User: What is the target here, and which part of it does the binder face? I have these two sequences.
Target: MASGVAVSDECIRVYDEIKMGHQWLYIIYRVSEDLRTIIVEEKAGHDKTYQDFVARLKQAEAKRQCRYAVFDVRFIQNDVPQERLAFFLWSPDMATIKQKMIYTSSKQALRNKMRGIHAEIQCTEDSDLTMSNILERICSKYT
Starting binder: MSRVERILAALDRLAKRDPERAFRNQFQHVDRGEIPEKQADRQFKIIVRLMAEAAARRRRRRQ

Folding the sequences together gives this model.
Amino acid sequence: MASGVAVSDECIRVYDEIKMGHQWLYIIYRVSEDLRTIIVEEKAGHDKTYQDFVARLKQAEAKRQCRYAVFDVRFIQNDVPQERLAFFLWSPDMATIKQKMIYTSSKQALRNKMRGIHAEIQCTEDSDLTMSNILERICSKYT
Amino acid sequence: MSRVERILAALDRLAKRDPERAFRNQFQHVDRGEIPEKQADRQFKIIVRLMAEAAARRRRRRQ
Repeated sequence: MASGVAVSDECIRVYDEIKMGHQWLYIIYRVSEDLRTIIVEEKAGHDKTYQDFVARLKQAEAKRQCRYAVFDVRFIQNDVPQERLAFFLWSPDMATIKQKMIYTSSKQALRNKMRGIHAEIQCTEDSDLTMSNILERICSKYT
Repeated sequence: MSRVERILAALDRLAKRDPERAFRNQFQHVDRGEIPEKQADRQFKIIVRLMAEAAARRRRRRQ
């Protein structure tokens, strides 16, 4: 499924920074206002928190907009610290239908540039954004 | 049946067999202004759910 939306080179470079360099806690991406390009909206360092990330997603929701994101999720499993990159499609129910459609149709183009994503998480409401829900999605792959 | 009703009914039938194509066709109709936003939003949720179910079935078959 393809919308014809391009992925900017910066999206790829910043993804490599979080994946290879561990520079960022999270990256937020958006589709440009002319709807032609996926661009980096924010790179957030480790001085930020998951609550800061959620607040940024809620700001987009207030504008009736979707976002993509990558978050460096850290947790302990089997007594071992783990680090996993999670990809988010934030598609809040109040986003416009055009926002929802363009983000749904453009997701694969962005994801094709992102090797190393452990889990892809689609969220539509606040309860989807709890850390417990995120961890459940990530850890369910271990049995 | 009105034109909007015909479009919605055709999309509903297509979504059951090929939800990804139904999504693409719905997107074109919305882009052309042929479906009111509230009706498009309700149908979009159904189509996306069906797309997710179809993708899950394909993944199980490959395993």

Expert: The target is an ADF-H domain-containing protein from a mollusc; this fold is best known from actin-binding proteins such as cofilin. The binder is a 63-residue minibinder. Its helices 2 and 3 face a target helix that includes I97, K98, K100, M101, I102, T104 and S105, with M1 and R64 nearby in loops. That surface mixes oily side chains with positive charges. At the start, the binder's F23, Q26, F27, V30 and F44 pack against it, as does M51 at its edge, while D31, E37 and D41 form salt bridges with the target's K98, R64 and K100. The structures are models, and every effect on binding described here is a prediction drawn from them, not a measurement.

User: Trial 1 makes the mutation F27R in the middle of helix 2. How would you summarise its consequence for binding?

Expert: Reduced binding is the prediction, by a plain margin, so the starting design remains the current lead. F27 packs on the target's M101 and I102. In the variant the binder sits differently, and R27 rests on the target's M131 and L135 instead. A likely reason is that a charged arginine is a poor replacement for an oily ring against M101 and I102.

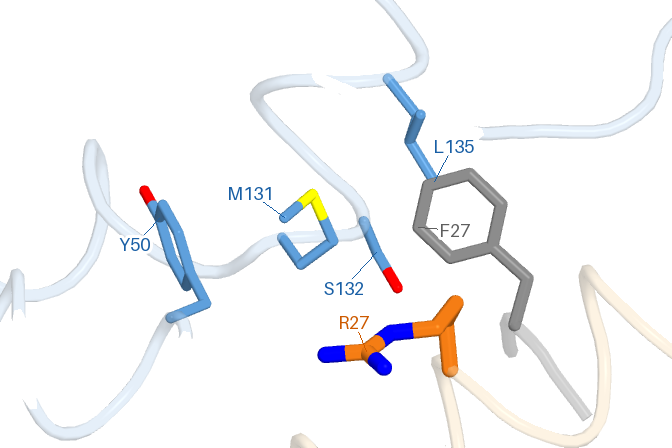
F27R, with the old side chain in gray, the new one in orange and the target's Y50, M131, S132 and L135 in blue; the old binder is laid onto the new pose. Only one of the repeated predictions is pictured each time, with dashes for its possible hydrogen bonds; the description keeps to bonds found in a majority of the models.

User: Trial 2 goes to helix 3 with F44V. If we swap it in, does the binder hold onto the target any differently?

Expert: Yes, it is predicted to lose hold, and by a large margin; the lead is unchanged. F44 packs on the target's I97, K100, M101 and T104. The model cannot place V44 reliably, so its new contacts can't be read. Valine is smaller and has no ring, which probably leaves too little to cover that patch.

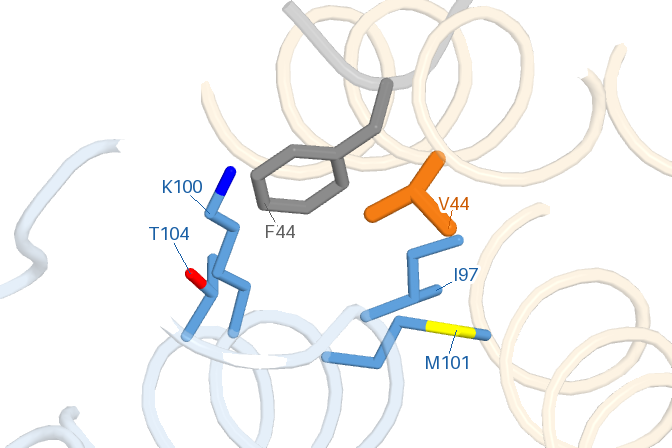
F44V beside the target's I97, K100, M101 and T104.

User: Trial 3 is D31F, on helix 2. Would that be a stronger or a weaker candidate?

Expert: Stronger, the prediction says, by a plain margin, and D31F becomes part of the current lead. D31 has a salt bridge with the target's K98. F31 gives that up and packs on K98, M101 and I102. The gain probably reflects a broad oily surface being worth more here than a single charge pair.

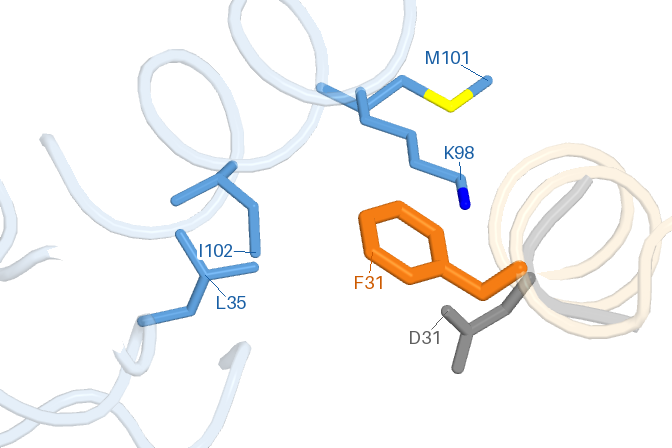
D31F beside the target's L35, K98, M101 and I102.

User: Trial 4 returns to position 44, this time with F44Y. Up, down or flat?

Expert: Up, as predicted, by a plain margin, and the new lead carries F44Y along with D31F. Y44 still packs on the target's I97, K100 and M101, and it adds a hydrogen bond to T104. Elsewhere, the binder's V30 picks up I97 while F31 loses M101. The new hydrogen bond may help, but with other contacts shifting too, its share is uncertain.

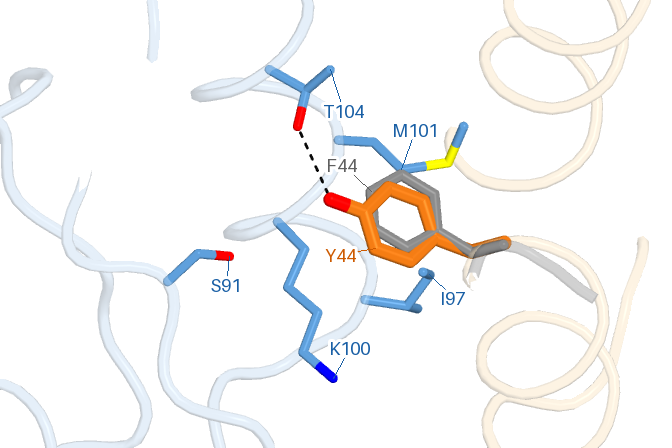
F44Y beside the target's S91, I97, K100, M101 and T104.

User: Trial 5 makes two mutations on helix 2 together, F23M and F31L. What is the consequence for binding?

Expert: Strongly reduced binding is predicted, and the lead stays put. M23 keeps the packing F23 has on the target's M101, T104 and S105, but L31 hardly reaches K98, where F31 packs. Y44 and M51 gain packing on T104. Against that, F27 loses S105, V30 loses I97, and E37 loses its salt bridge with R64. Leucine's lack of a flat ring may matter, but the two mutations can't be separated.

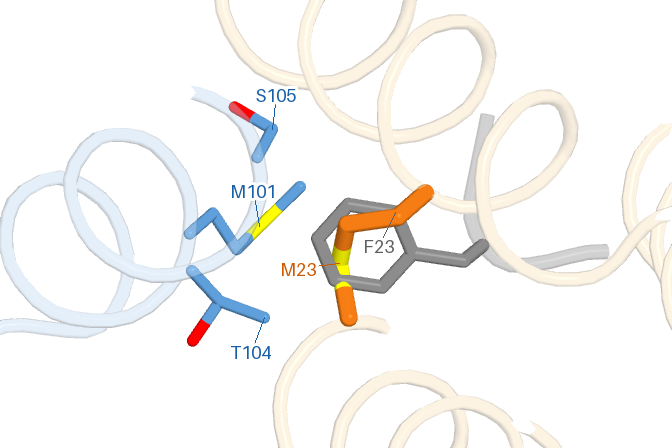
F23M beside the target's M101, T104 and S105.

User: Trial 6 puts a larger ring at position 31: F31W. Does the binder hold on any differently?

Expert: Yes, it is expected to lose some hold, a plain setback, so F31 stays in the lead. F31 packs on the target's K98; W31 keeps that contact and adds L35. The contacts alone therefore don't explain the drop. Tryptophan's extra bulk may fit less well, but that is only a guess.

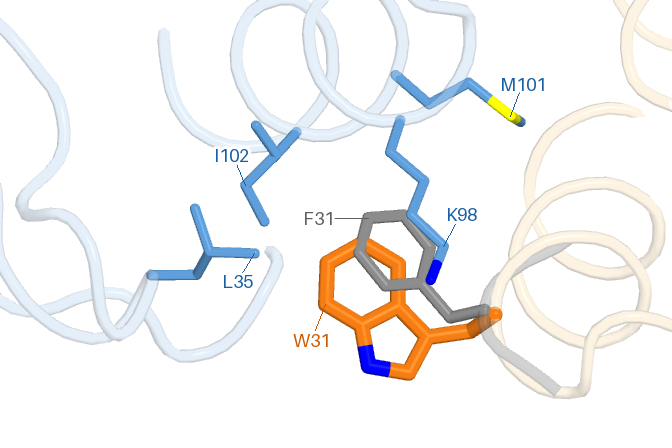
F31W beside the target's L35, K98, M101 and I102.

User: Trial 7 pairs Q26M on helix 2 with D41Q on helix 3. Stronger or weaker?

Expert: Stronger, by a plain predicted margin, and both mutations join the current lead. Q26 packs on the target's M101 alone, while M26 also reaches I97. D41 has a salt bridge with K100; Q41 replaces it with a hydrogen bond to K100, another to the backbone of A95, and packing on I97 and K100. An oilier residue at 26 and an uncharged polar one at 41 both plausibly suit their surroundings, but nothing here shows which contributes more.

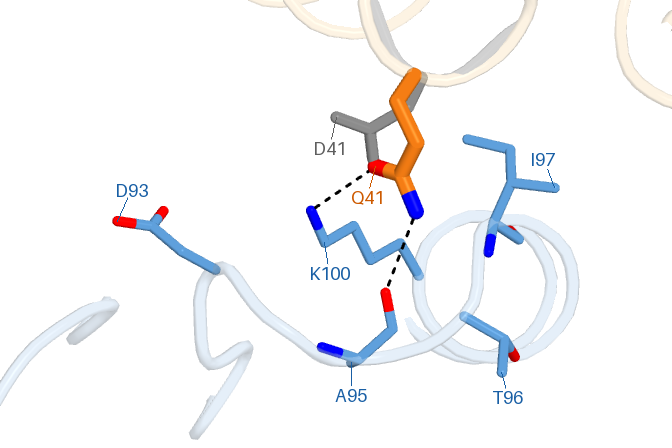
D41Q beside the target's D93, A95, T96, I97 and K100.

User: Trial 8 is F23Q, near the start of helix 2. Up, down or flat?

Expert: Down, and steeply, in the prediction; the lead keeps F23. That ring packs on the target's M1, M101, T104 and S105. Q23 only grazes M101 and T104 and loses the other two. Glutamine is polar and has no ring, so it probably can't replace the oily cover.

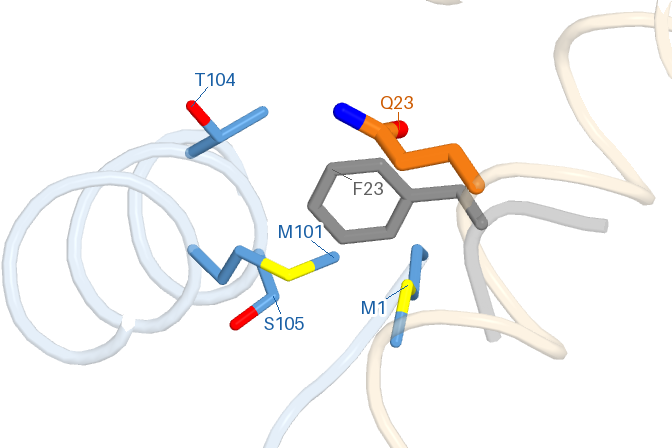
F23Q beside the target's M1, M101, T104 and S105.

User: Trial 9 reverses an earlier change, with Y44F in the current lead. What does that do to binding?

Expert: Essentially unaltered binding is predicted, and the lead keeps Y44. F44 holds the same packing on the target's I97, K100 and M101 and loses only the hydrogen bond to T104. In this version of the binder, then, the aromatic ring seems to matter more than the hydroxyl.

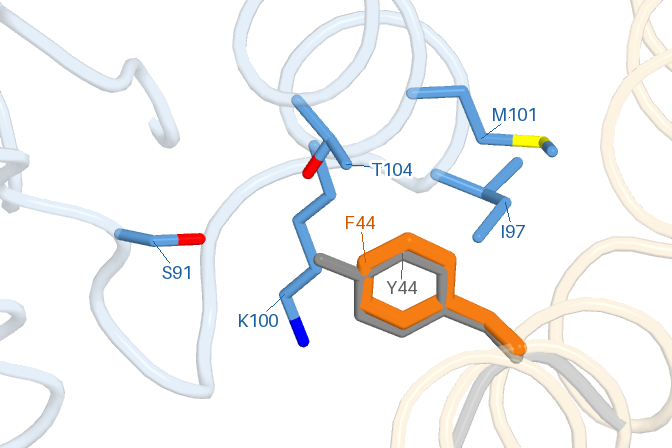
Y44F beside the target's S91, I97, K100, M101 and T104.

User: Trial 10 changes the acidic residue on helix 3: E37V. Does the binder keep its hold?

Expert: No, it is predicted to lose hold badly, and E37 stays. E37 has a salt bridge with the target's R64, a hydrogen bond to the backbone of I97, and packing on I97. V37 has no dependable placement in the model. Valine can offer neither the charge nor the side-chain hydrogen bond, which is the likely problem.

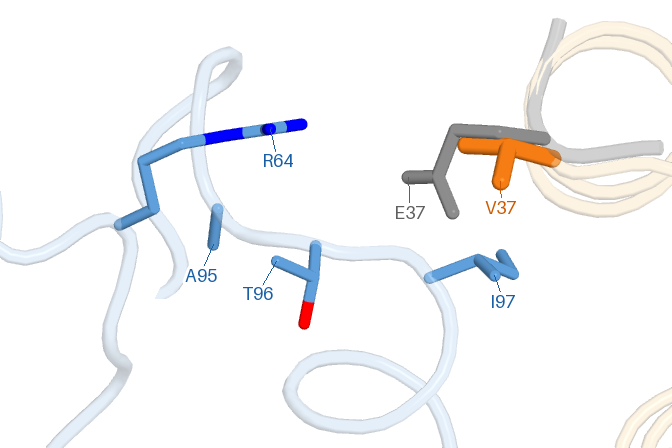
E37V beside the target's R64, A95, T96 and I97, with the variant laid onto the earlier design's pose.

User: Trial 11 enlarges a small residue on helix 3, A40I. Stronger or weaker?

Expert: Weaker, by a large predicted margin, so the lead keeps A40. Both A40 and I40 pack on the target's I97. Around them, however, M26 and V30 lose I97, and E37 loses its salt bridge with R64, while V30 and E37 shift onto K98. The added bulk probably disturbs its neighbours.

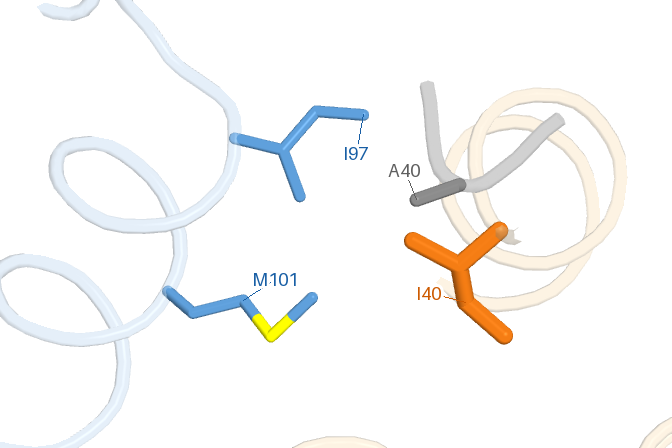
A40I beside the target's I97 and M101.

User: Trial 12 combines F27V on helix 2 with E37A on helix 3. Up, down or flat?

Expert: Down, and far down, by prediction; neither mutation is kept. F27 packs on the target's M101, I102 and S105, and E37 has its contacts with R64 and I97. Neither replacement can be positioned with confidence. Both are smaller, and alanine also lacks the charge. E37V is predicted to be very damaging by itself, so the loss of E37 may account for much of this, and the share due to F27V stays unknown.

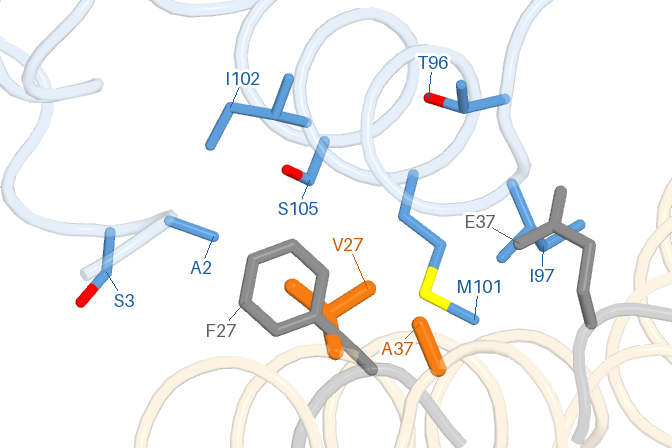
F27V and E37A beside the target's A2, S3, T96, I97, M101, I102 and S105.

User: Trial 13 tries F27Y. What is the consequence for binding?

Expert: Binding is predicted to be about the same, so the lead keeps F27. Y27 retains the packing on the target's M101, I102 and S105 and adds S3, while V30 gains K98. Those extra contacts bring no clear benefit. Keeping the ring is probably what preserves binding.

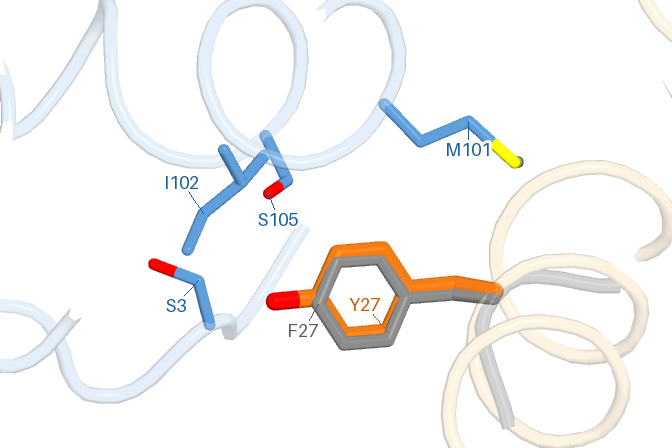
F27Y beside the target's S3, M101, I102 and S105.

User: Trial 14 makes V30I on helix 2 and Q41F on helix 3. Does the binder hold on differently?

Expert: Yes, it is predicted to lose much of its hold, and the lead is unchanged. V30 packs on the target's I97 and M101; Q41 packs on I97 and K100 and hydrogen-bonds to K100 and the backbone of A95. The model settles on no reliable position for I30 or F41. Phenylalanine can't make Q41's side-chain hydrogen bonds, a possible reason, but the two mutations aren't tested apart.

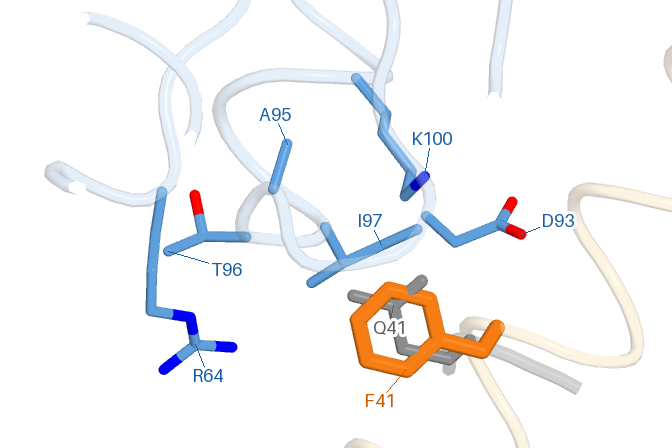
Q41F beside the target's R64, D93, A95, T96, I97 and K100.

User: Trial 15 is M26N. Stronger or weaker?

Expert: Weaker, and by a large margin in the prediction; M26 stays. M26 packs on the target's I97 and M101, whereas N26 keeps only M101. F27 also loses S105, though V30 gains K98. Asparagine is shorter and more polar, so it probably serves this oily spot poorly.

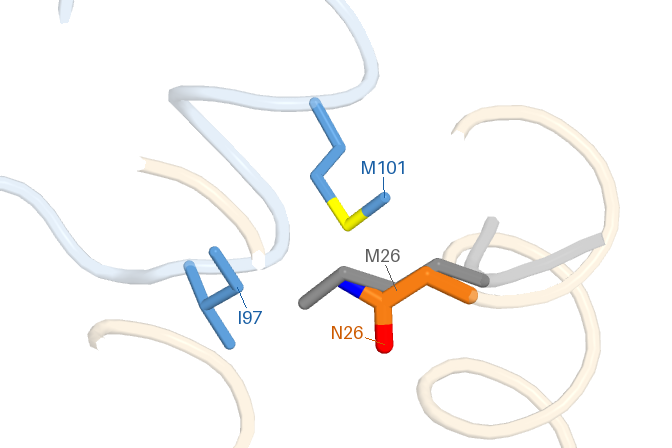
M26N beside the target's I97 and M101.

User: Trial 16 changes two helix 3 positions, E37L and Q41K. Up, down or flat?

Expert: Down, by a large predicted margin, with neither mutation carried forward. E37's salt bridge with the target's R64 is impossible for leucine, and a lysine at 41 brings positive charge towards K100. Those are plausible causes, but neither new side chain is placed dependably, and the pair can't be split.

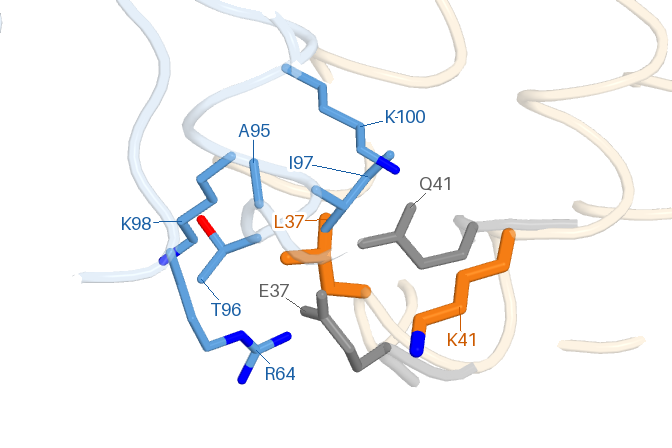
E37L and Q41K beside the target's R64, A95, T96, I97, K98 and K100, with the variant laid onto the earlier design's pose.

User: Trial 17 makes E37R and A40E, also on helix 3. What happens to binding?

Expert: Greatly reduced binding is predicted, and the lead holds. R37 finds no stable contact with the target, while E40 still packs on I97 as A40 does. M26 loses I97, and Q41 loses both its hydrogen bond to the backbone of A95 and its packing on K100. Arginine at 37 probably repels R64, though A40E may also contribute.

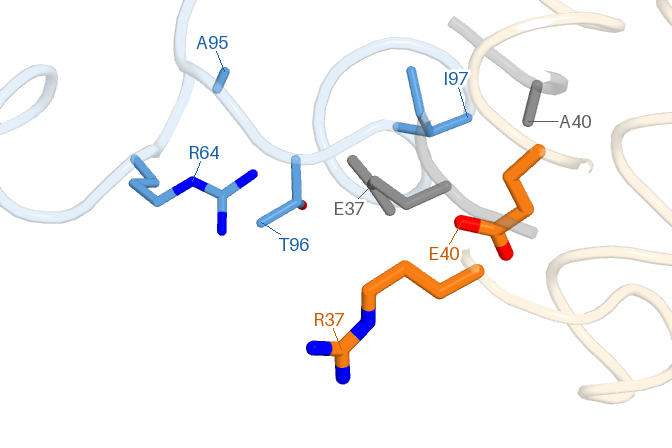
E37R and A40E beside the target's R64, A95, T96 and I97.

User: Trial 18 pairs F31E on helix 2 with A40G on helix 3. Does the binder hold on any differently?

Expert: Yes, it is predicted to hold less well, by a plain margin, so the lead stands. F31 packs on the target's K98 and I102, but E31 only brushes K98 despite its opposite charge. G40 hardly meets I97, where A40 packs. F27 loses S105, while V30 gains K98 and E37 gains T96. Lost oily surface is the likely theme, shared between the two mutations in unknown proportion.

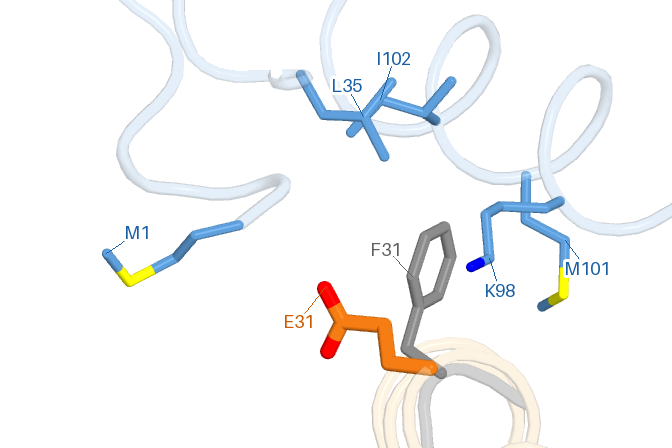
F31E beside the target's M1, L35, K98, M101 and I102.

User: Which design comes out best overall?

Expert: The lead from trial 7, which carries D31F, F44Y, Q26M and D41Q. It is predicted to bind far better than the starting binder.
Final binder: MSRVERILAALDRLAKRDPERAFRNMFQHVFRGEIPEKQAQRQYKIIVRLMAEAAARRRRRRQ

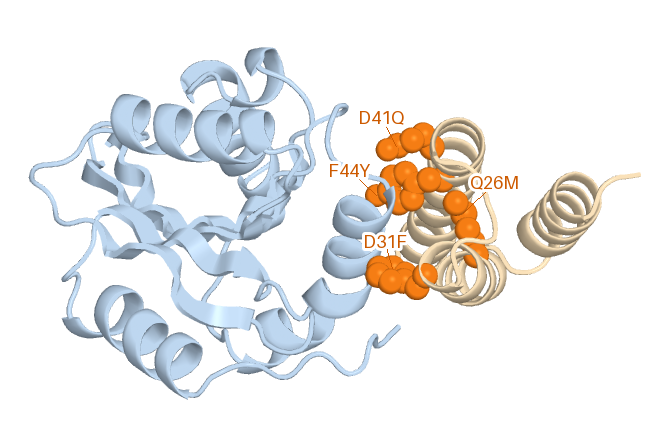
The whole final complex, with the target in pale blue, the binder in pale orange and the side chains that differ from the start as orange spheres.

User: So what does this target want from a binder?

Expert: The predictions favor an oily, ring-rich face on helix 2 against the target's M101 and its neighbours. Position 23 wants phenylalanine rather than glutamine; methionine there is tested only alongside F31L. Position 27 accepts phenylalanine or tyrosine, but not arginine. Position 31 does best with phenylalanine, ahead of aspartate and tryptophan. Position 26 suits methionine, which reaches I97 and M101, and asparagine is a poor substitute.

On helix 3, position 44 needs an aromatic ring, with tyrosine and phenylalanine nearly equal in the final setting. Position 37 favors glutamate, which pairs with R64 and bonds to the backbone of I97; every replacement tried there does far worse, though only valine is tested alone. Position 40 should stay small, since isoleucine is costly; glutamate and glycine there come only with other mutations. Glutamine looks good at 41, but it arrives together with Q26M, and the failures of phenylalanine and lysine there are also in pairs. V30 packs well as it is, and its one replacement is likewise untested alone.

What to avoid, then, is polar or charged side chains over the oily patch, extra bulk at position 40, and the loss of the negative charge facing R64.